# A nanobody interface on an FeoC-like regulator

A helix-borne tyrosine, flanked by a tryptophan and nearby basic residues, marks the site on the FeoC-like transcriptional regulator of Azovibrio restrictus that this nanobody (VHH) faces. All structures and reported effects on binding come from computation, not experiment.

Target sequence: MTPSELRTYLRQRGQASLVDLVARFDTDPEVVRDVLGYWQRKGRIQEAAAGCGKTCSNCNNGPVVFYQWQE

Starting nanobody: DVQLVESGGGLVNPGGSLRLSCAASGRTLSDFITGWFRQAPGKEREFVVAINRLGRTSDAVSLEGRFTISRDNAKNTVYLQINSLRPEDTAVYYCASSDLRYYVGPLEVDDVDYWGQGTLVTVSS

In silico complex, binder last:
Amino acid sequence: MTPSELRTYLRQRGQASLVDLVARFDTDPEVVRDVLGYWQRKGRIQEAAAGCGKTCSNCNNGPVVFYQWQE
Amino acid sequence: DVQLVESGGGLVNPGGSLRLSCAASGRTLSDFITGWFRQAPGKEREFVVAINRLGRTSDAVSLEGRFTISRDNAKNTVYLQINSLRPEDTAVYYCASSDLRYYVGPLEVDDVDYWGQGTLVTVSS
């Protein structure tokens, strides 16, 4: 997964979680975090806070973080 | 301030070998992806090879494995070994450092955060 491939995917998808990105690109989560962090430090990716869709007492895995591309 | 200084360029005969060096200041190269690009006259700057924080390397497939990167962490220096030199390898070779750390694969020019001044390699015809 190249940094430009991640950008293109997020622009097309709107937003994606880390799990979505790892599954889409079939790559090491550490590499995905590296590329996400790279774009975040450049101000081109923002975290979109998202809850689990249930009350906090019913969240099995906690809140899921989504990433989105900033034009 | 981050500075990258290449050295070792020069004139070589076809079939020969050459080793380029890139010494860094202002950044610990072993913490980041470091690599080499080259620019032949009239062409765009192209990716050659890179090494990540874990020591994993990637190279341009079109170069047929003739280019090898290595690193000396004690000297804060990366090297480019060029073997089986051909006239088409004539170019200015640039050291490149990226804020990326773990990515493995080709770099684009836009992925590079710091460039060296370049060192000229000329392969006689």
């Amino acid at each position: 997964m190249t940094p430009s491939e991640l950008r293109t995917y997020l622009r097309q998808r709107g937003q994606a979680s880390l799990v979505d990105l790892v599954a889409r690109f079939d790559t090491d989560p550490e590499v995905v975090r590296d590329v996400l962090g790279y774009w975040q430090r450049k101000g081109r990716i923002q975290e979109a806070a998202a809850g689990c869709g249930k009350t906090c007492s019913n969240c099995n895995n906690g809140p899921v973080v989504f990433y989105q591309w900033q034009e | 301030d981050v500075q990258l200084v290449e050295s070792g360029g020069g004139l070589v005969n076809p079939g020969g070998s050459l080793r380029l060096s890139c010494a860094a200041s202002g950044r610990t190269l072993s913490d980041f992806i470091t690599g080499w690009f080259r620019q032949a006259p009239g062409k765009e700057r192209e990716f050659v090879v890179a090494i990540n924080r874990l020591g994993r390397t990637s190279d341009a497939v079109s170069l047929e494995g003739r280019f090898t990167i290595s690193r000396d962490n004690a000297k804060n220096t990366v090297y480019l070994q060029i073997n089986s030199l051909r006239p088409e390898d004539t170019a200015v070779y640039y050291c490149a450092s990226s804020d990326l750390r773990y990515y493995v694969g080709p770099l684009e020019v836009d992925d590079v955060d710091y460039w060296g001044q370049g060192t000229l390699v000329t392969v006689s015809s």

Numbering runs sequentially along each chain rather than following an antibody scheme. The nanobody initially meets the target through its CDR3 loop, which holds every edited position unless stated otherwise. Each design is made from and compared with the reference, the best design so far, beginning with the sequence above.

## CDR3 along the Asp34–Lys42 helix

Arg101His alters a residue whose backbone hydrogen-bonds to target Asp34. The modelled interaction is essentially unchanged, and the reference stays. Histidine makes the same bond, as expected of a contact that does not use the side chain.

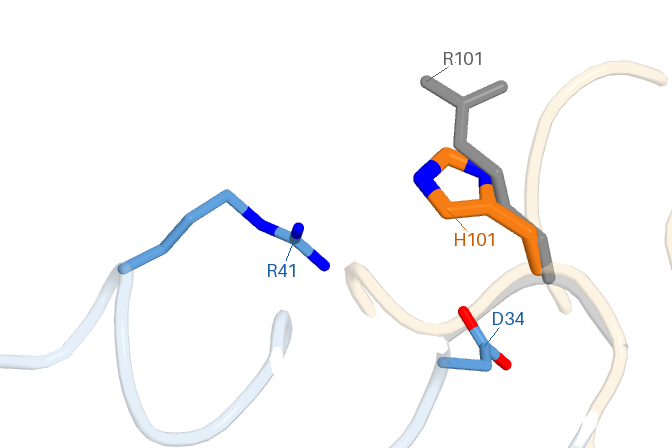
Arg101His beside target Asp34 and Arg41, with the old side chain gray, the new one orange and target residues blue. Each close-up shows one of several predicted models, with close polar atoms joined by dashes; some don't hold up in repeat predictions, and the text doesn't count them.

Asp113Pro replaces the acid that forms a salt bridge with target Lys42. This design is predicted to bind far more weakly and is dropped. It has no reliable placement on the target. Proline removes the charge and restricts the backbone, and either could matter.

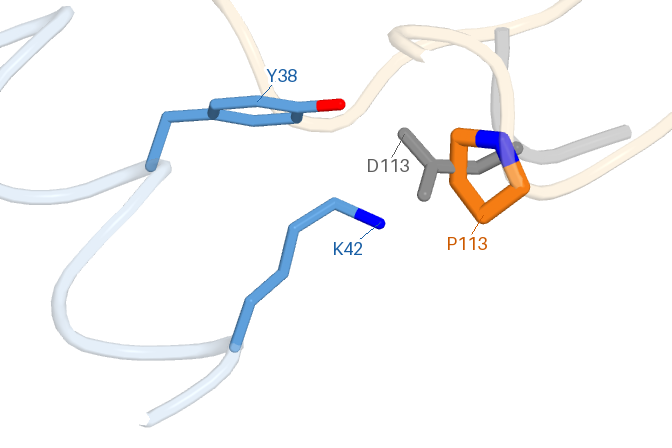
Asp113Pro with target Tyr38 and Lys42.

Arg101Lys and Asp110Glu come together, at residues whose backbones bond to target Asp34 and Tyr38, respectively. The modelled interaction gets stronger, and both edits enter the reference. Lys101 retains its bond, while Glu110 exchanges the Tyr38 bond for a salt bridge to target Arg7 and packing against Trp39. Glutamate's extra methylene plausibly supplies the reach, although neither edit is tested alone.

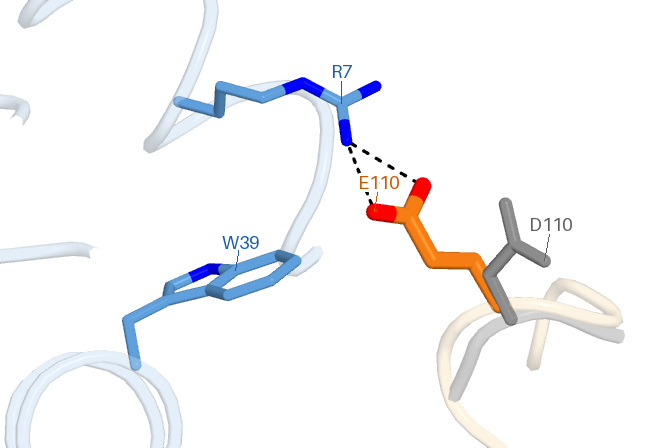
Asp110Glu with target Arg7 and Trp39.

Leu100Ala shortens a side chain that rests against target Asp34, Val35 and Tyr38. Predicted binding falls sharply, and the edit is discarded. The complex cannot be modelled with confidence, perhaps because a methyl group leaves too much of this patch uncovered.

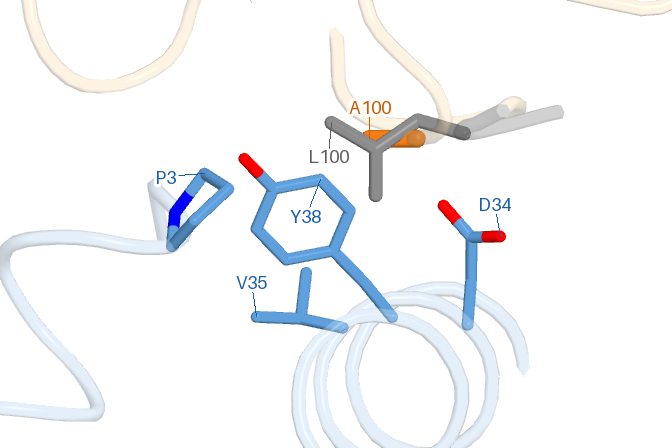
Leu100Ala with target Pro3, Asp34, Val35 and Tyr38.

Asp113Trp puts a large aromatic residue in place of the partner of target Lys42. The modelled interaction becomes much weaker, so aspartate stays. No dependable binding geometry emerges. Tryptophan lacks proline's backbone restriction, which makes the missing charge a likely common cause, though its bulk may also count.

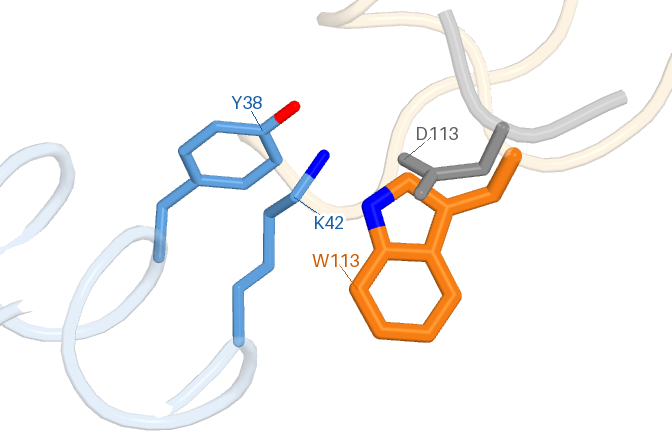
Asp113Trp with target Tyr38 and Lys42.

Asp99Gly is paired with Asp111Phe. In the reference, Asp99 lies against target Tyr38, while Asp111 touches target Pro3 and bonds to Tyr38 through its backbone. The pair is predicted to bind more weakly and is not kept. Gly99 makes a backbone bond to target Arg41, and the nanobody's Asp113 gains a hydrogen bond to Tyr38. Phe111 spreads over Pro3, Ser4, Tyr38 and Trp39 but loses its backbone bond. This design alone cannot assign the cost to either edit.

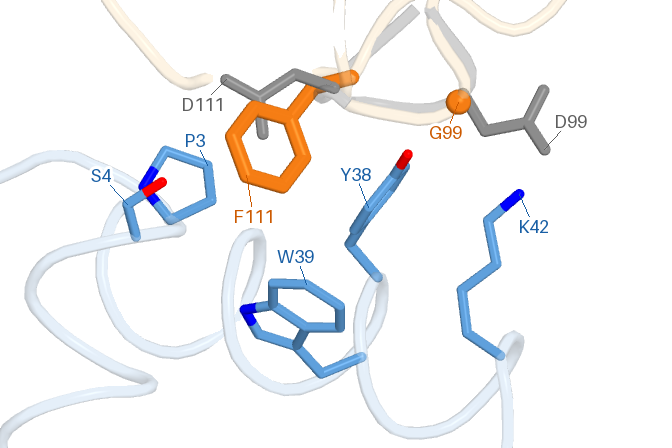
Asp111Phe and Asp99Gly with target Pro3, Ser4, Tyr38, Trp39 and Lys42.

Tyr102Phe removes the hydroxyl from a residue that lies against target Glu30 and Asp34 and bonds to Asp34 through its backbone. Predicted binding holds level, and the reference keeps tyrosine. Phenylalanine preserves all these contacts, suggesting that the hydroxyl contributes little.

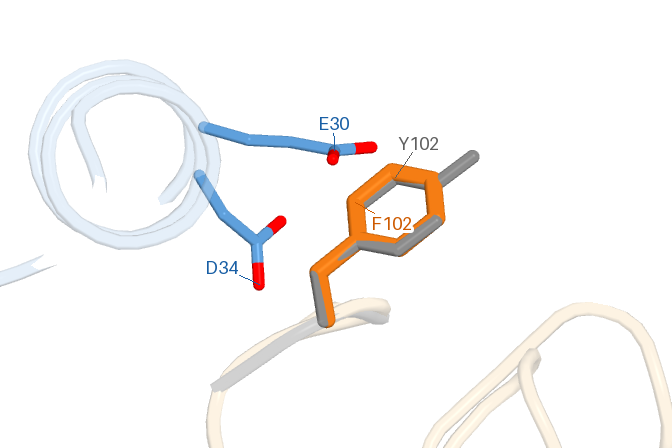
Tyr102Phe with target Glu30 and Asp34.

Lys101Arg and Asp113Asn change the residues that make, respectively, a backbone bond to target Asp34 and the salt bridge to target Lys42. The modelled interaction gets weaker, and neither edit is retained. Arg101 keeps the bond, whereas Asn113 loses the bridge and only grazes target Tyr38. Asparagine is close to aspartate in size, so the lost charge is a plausible cause, but a share for Arg101 cannot be excluded.

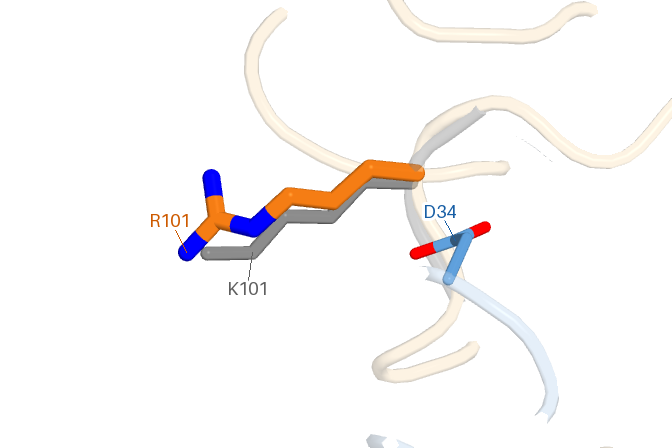
Lys101Arg with target Asp34.

Lys101Asn and Asp113Phe revisit the same partners of target Asp34 and Lys42. Much weaker binding is predicted, and the design is set aside. Its position on the target is uncertain. The edits cannot be separated, but the result agrees with every other design lacking the acid at 113.

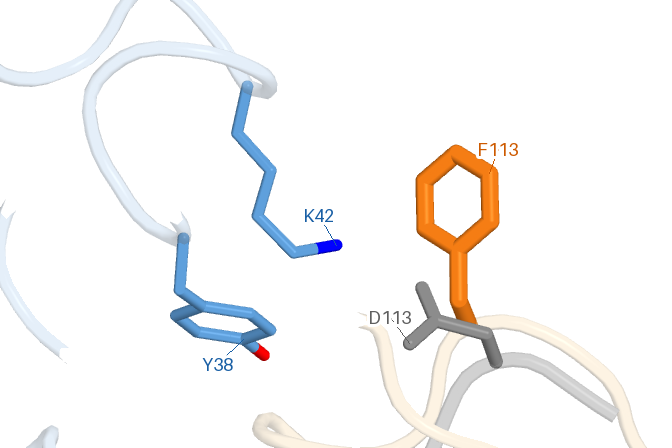
Asp113Phe with target Tyr38 and Lys42.

## The patch around Val35 and Tyr38

Leu100Phe enlarges the side chain lying on target Asp34, Val35 and Tyr38. The modelled interaction weakens greatly, and leucine stays. The ring keeps these neighbours and also reaches target Pro3, but the nanobody's Tyr102 loses contact with target Glu30. A bulkier residue may shift the loop, so touching more of the target need not mean fitting it better.

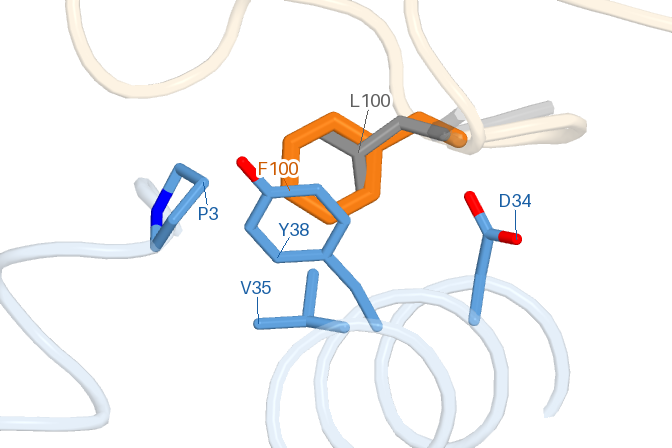
Leu100Phe with target Pro3, Asp34, Val35 and Tyr38.

Leu100Asn offers the same Asp34, Val35 and Tyr38 patch a polar side chain of roughly similar shape. This design is predicted to bind far more weakly and is dropped. Asn100 touches only Tyr38. The nanobody's Tyr102 now meets target Val31, and Tyr103 loses its backbone bond to Asp34. An amide probably covers this largely nonpolar surface poorly, letting the loop settle differently.

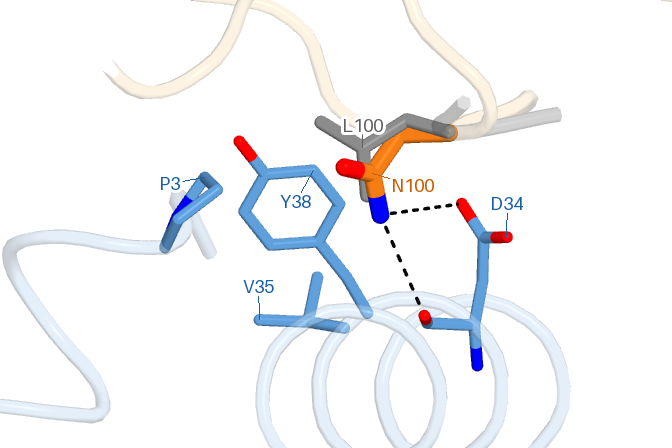
Leu100Asn with target Pro3, Asp34, Val35 and Tyr38.

Asp99Gly, now on its own, removes the side chain that lies against target Tyr38. The modelled interaction is about as strong as before, and the reference stands. Gly99 again bonds to target Arg41 through its backbone, and Asp113 again gains a bond to Tyr38. The side chain at 99 thus appears dispensable, which points to Phe111 as the likely liability in the earlier pair.

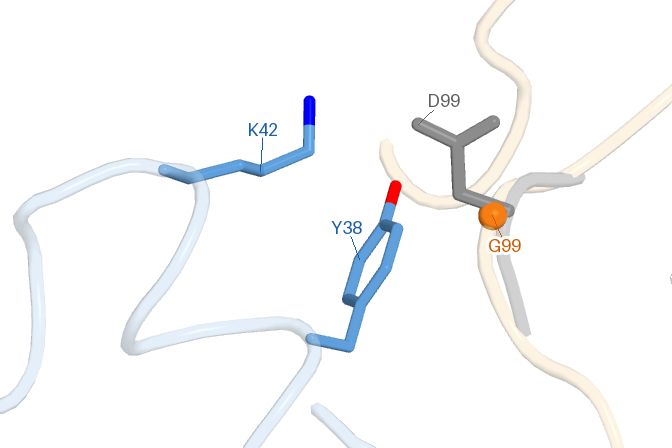
Asp99Gly with target Tyr38 and Lys42.

Leu100Asp brings a negative charge to the residue covering target Asp34, Val35 and Tyr38. Predicted binding drops steeply, and the edit is discarded. No trustworthy complex is obtained. A carboxylate would be costly to bury here and could be repelled by Asp34.

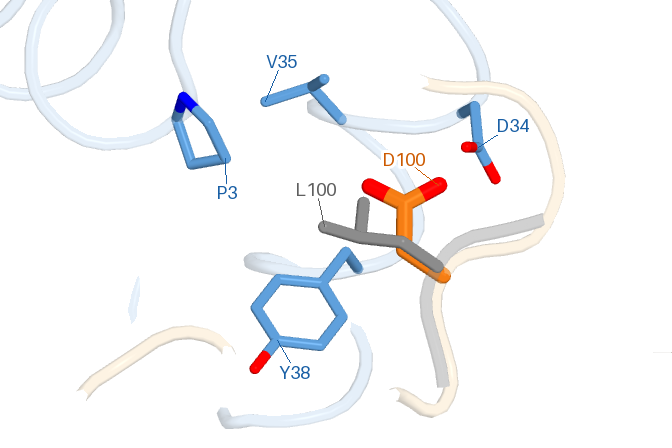
Leu100Asp laid onto the reference's pose, with target Pro3, Asp34, Val35 and Tyr38.

Asp99Leu places a larger, nonpolar side chain where aspartate meets target Tyr38. The modelled interaction gets much weaker, and aspartate remains. Leu99 still touches Tyr38 and makes a backbone bond to target Arg41, so the contacts do not explain the loss. Since glycine is tolerated, leucine's bulk or hydrophobicity is a likelier cause than the missing charge.

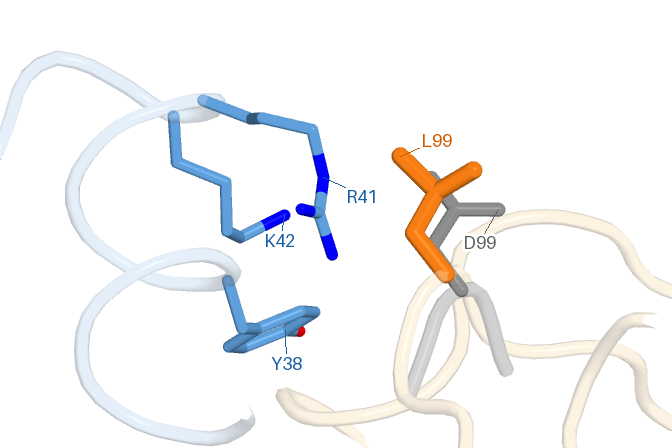
Asp99Leu with target Tyr38, Arg41 and Lys42.

## The target's N-terminal side and the nanobody's CDR1

Tyr103Phe takes the hydroxyl from a residue that contacts target Thr2, Pro3 and Val35 and bonds to Asp34 through its backbone. The design is predicted to bind more weakly and is not adopted. Phe103 keeps the bond but lies against Met1 and Thr2, losing Pro3 and Val35. The hydroxyl may help position the ring, although no hydrogen bond from it to the target is seen.

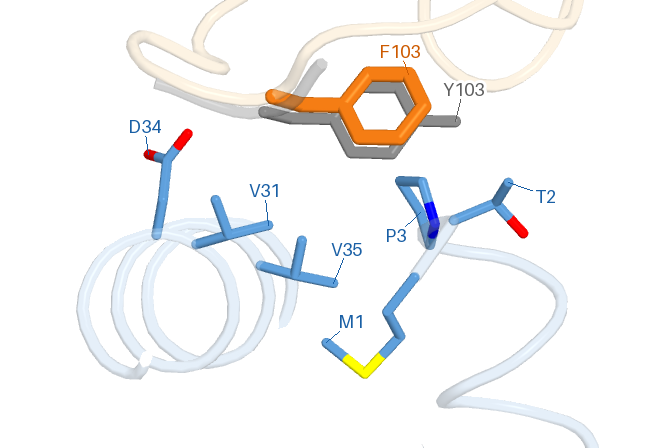
Tyr103Phe with target Met1, Thr2, Pro3, Val31, Asp34 and Val35.

Ile33Val trims a CDR1 residue that has no consistent contact with the target. The modelled interaction gets stronger, and this design becomes the reference. Valine makes no regular target contact either, so any effect is presumably indirect, perhaps through the way CDR3 sits against the rest of the nanobody.

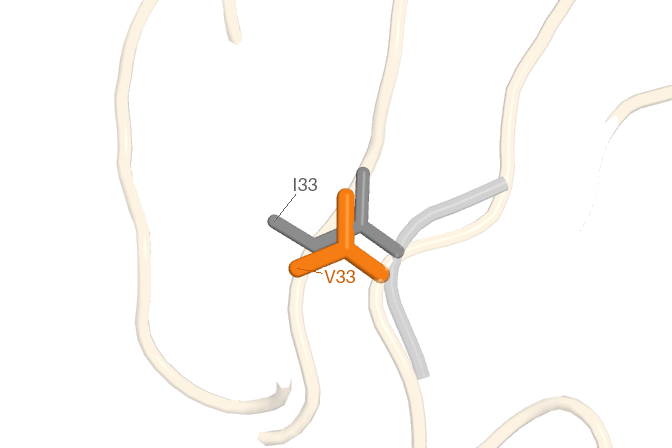
Close-up of Ile33Val, with no target residue near enough to be drawn.

Leu100Arg introduces a long, positive side chain where leucine now touches target Pro3 as well as Asp34, Val35 and Tyr38. Far weaker binding is predicted, and leucine is kept. The model finds no convincing placement. Any attraction to Asp34 apparently fails to make up for losing a compact nonpolar fit.

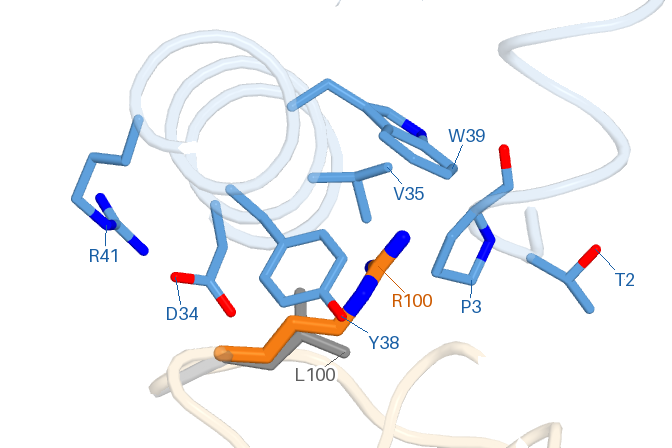
Leu100Arg laid onto the reference's pose, with target Thr2, Pro3, Asp34, Val35, Tyr38, Trp39 and Arg41.

Asp111Val changes the residue that touches target Pro3 and bonds to Tyr38 through its backbone. This design is predicted to bind more tightly and becomes the reference. Val111 retains both contacts and adds packing against Tyr38 and Trp39. The nanobody's Glu108 gains hydrogen bonds to target Thr2 and the backbone of Ser4, and Glu110 regains contact with Trp39. Valine seems to suit these nonpolar rings better than a carboxylate while being small enough to preserve the backbone bond that phenylalanine loses.

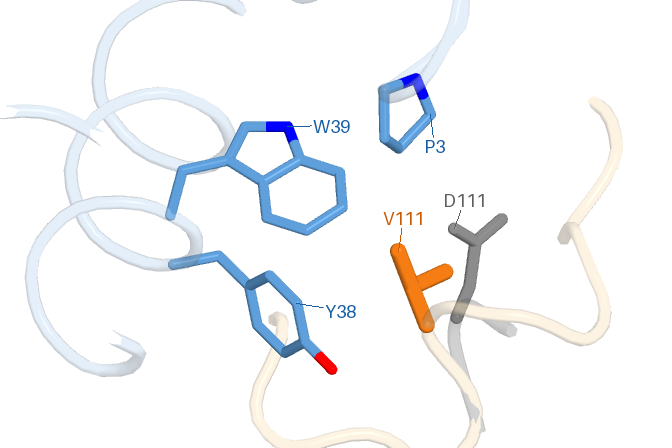
Asp111Val with target Pro3, Tyr38 and Trp39.

## The whole interface

The best design carries Ile33Val, Arg101Lys, Asp110Glu and Asp111Val. It is predicted to bind much more tightly than the starting nanobody, and its interface is modelled with confidence.

Final nanobody: DVQLVESGGGLVNPGGSLRLSCAASGRTLSDFVTGWFRQAPGKEREFVVAINRLGRTSDAVSLEGRFTISRDNAKNTVYLQINSLRPEDTAVYYCASSDLKYYVGPLEVEVVDYWGQGTLVTVSS

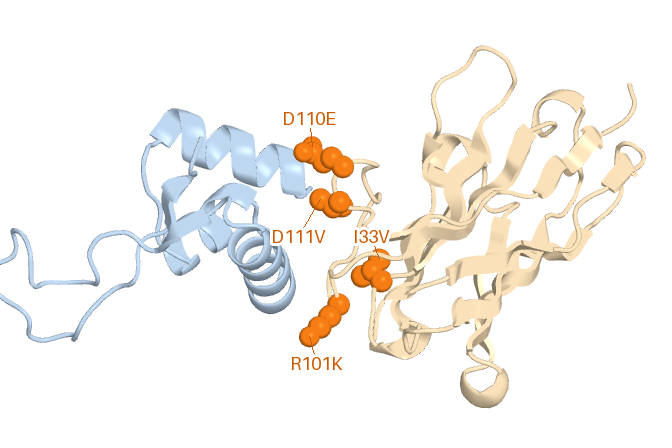
The final complex, with the target pale blue, the nanobody pale orange and side chains that differ from the start shown as orange spheres.

The predictions favor a nonpolar centre of closely matched size. Nanobody position 100 needs leucine against target Val35 and Tyr38, as the smaller, aromatic, polar and charged replacements tried all weaken predicted binding greatly. Position 111 favors valine against target Pro3, Tyr38 and Trp39, where phenylalanine appears too large. Position 103 prefers tyrosine to phenylalanine beside target Pro3 and Val35.

Around that centre, the models favor acidic side chains facing the target's basic and polar groups. Asp113 should stay opposite Lys42. Glu110 pairs with Arg7, though its benefit is seen only together with Lys101. Glu108 bonds to target Thr2 and Ser4, and Arg56 in CDR2 pairs with target Asp28, but neither is tested by an edit.

The backbone of nanobody residues 101 to 103 holds target Asp34, with some side-chain freedom at 101 and 102. Position 99 accepts aspartate, which also pairs with Lys42 in the final model, or glycine. Away from the contact surface, valine is favored over isoleucine at 33. The changes the predictions most clearly advise against are replacing Leu100, removing the acid at 113 and putting leucine at 99.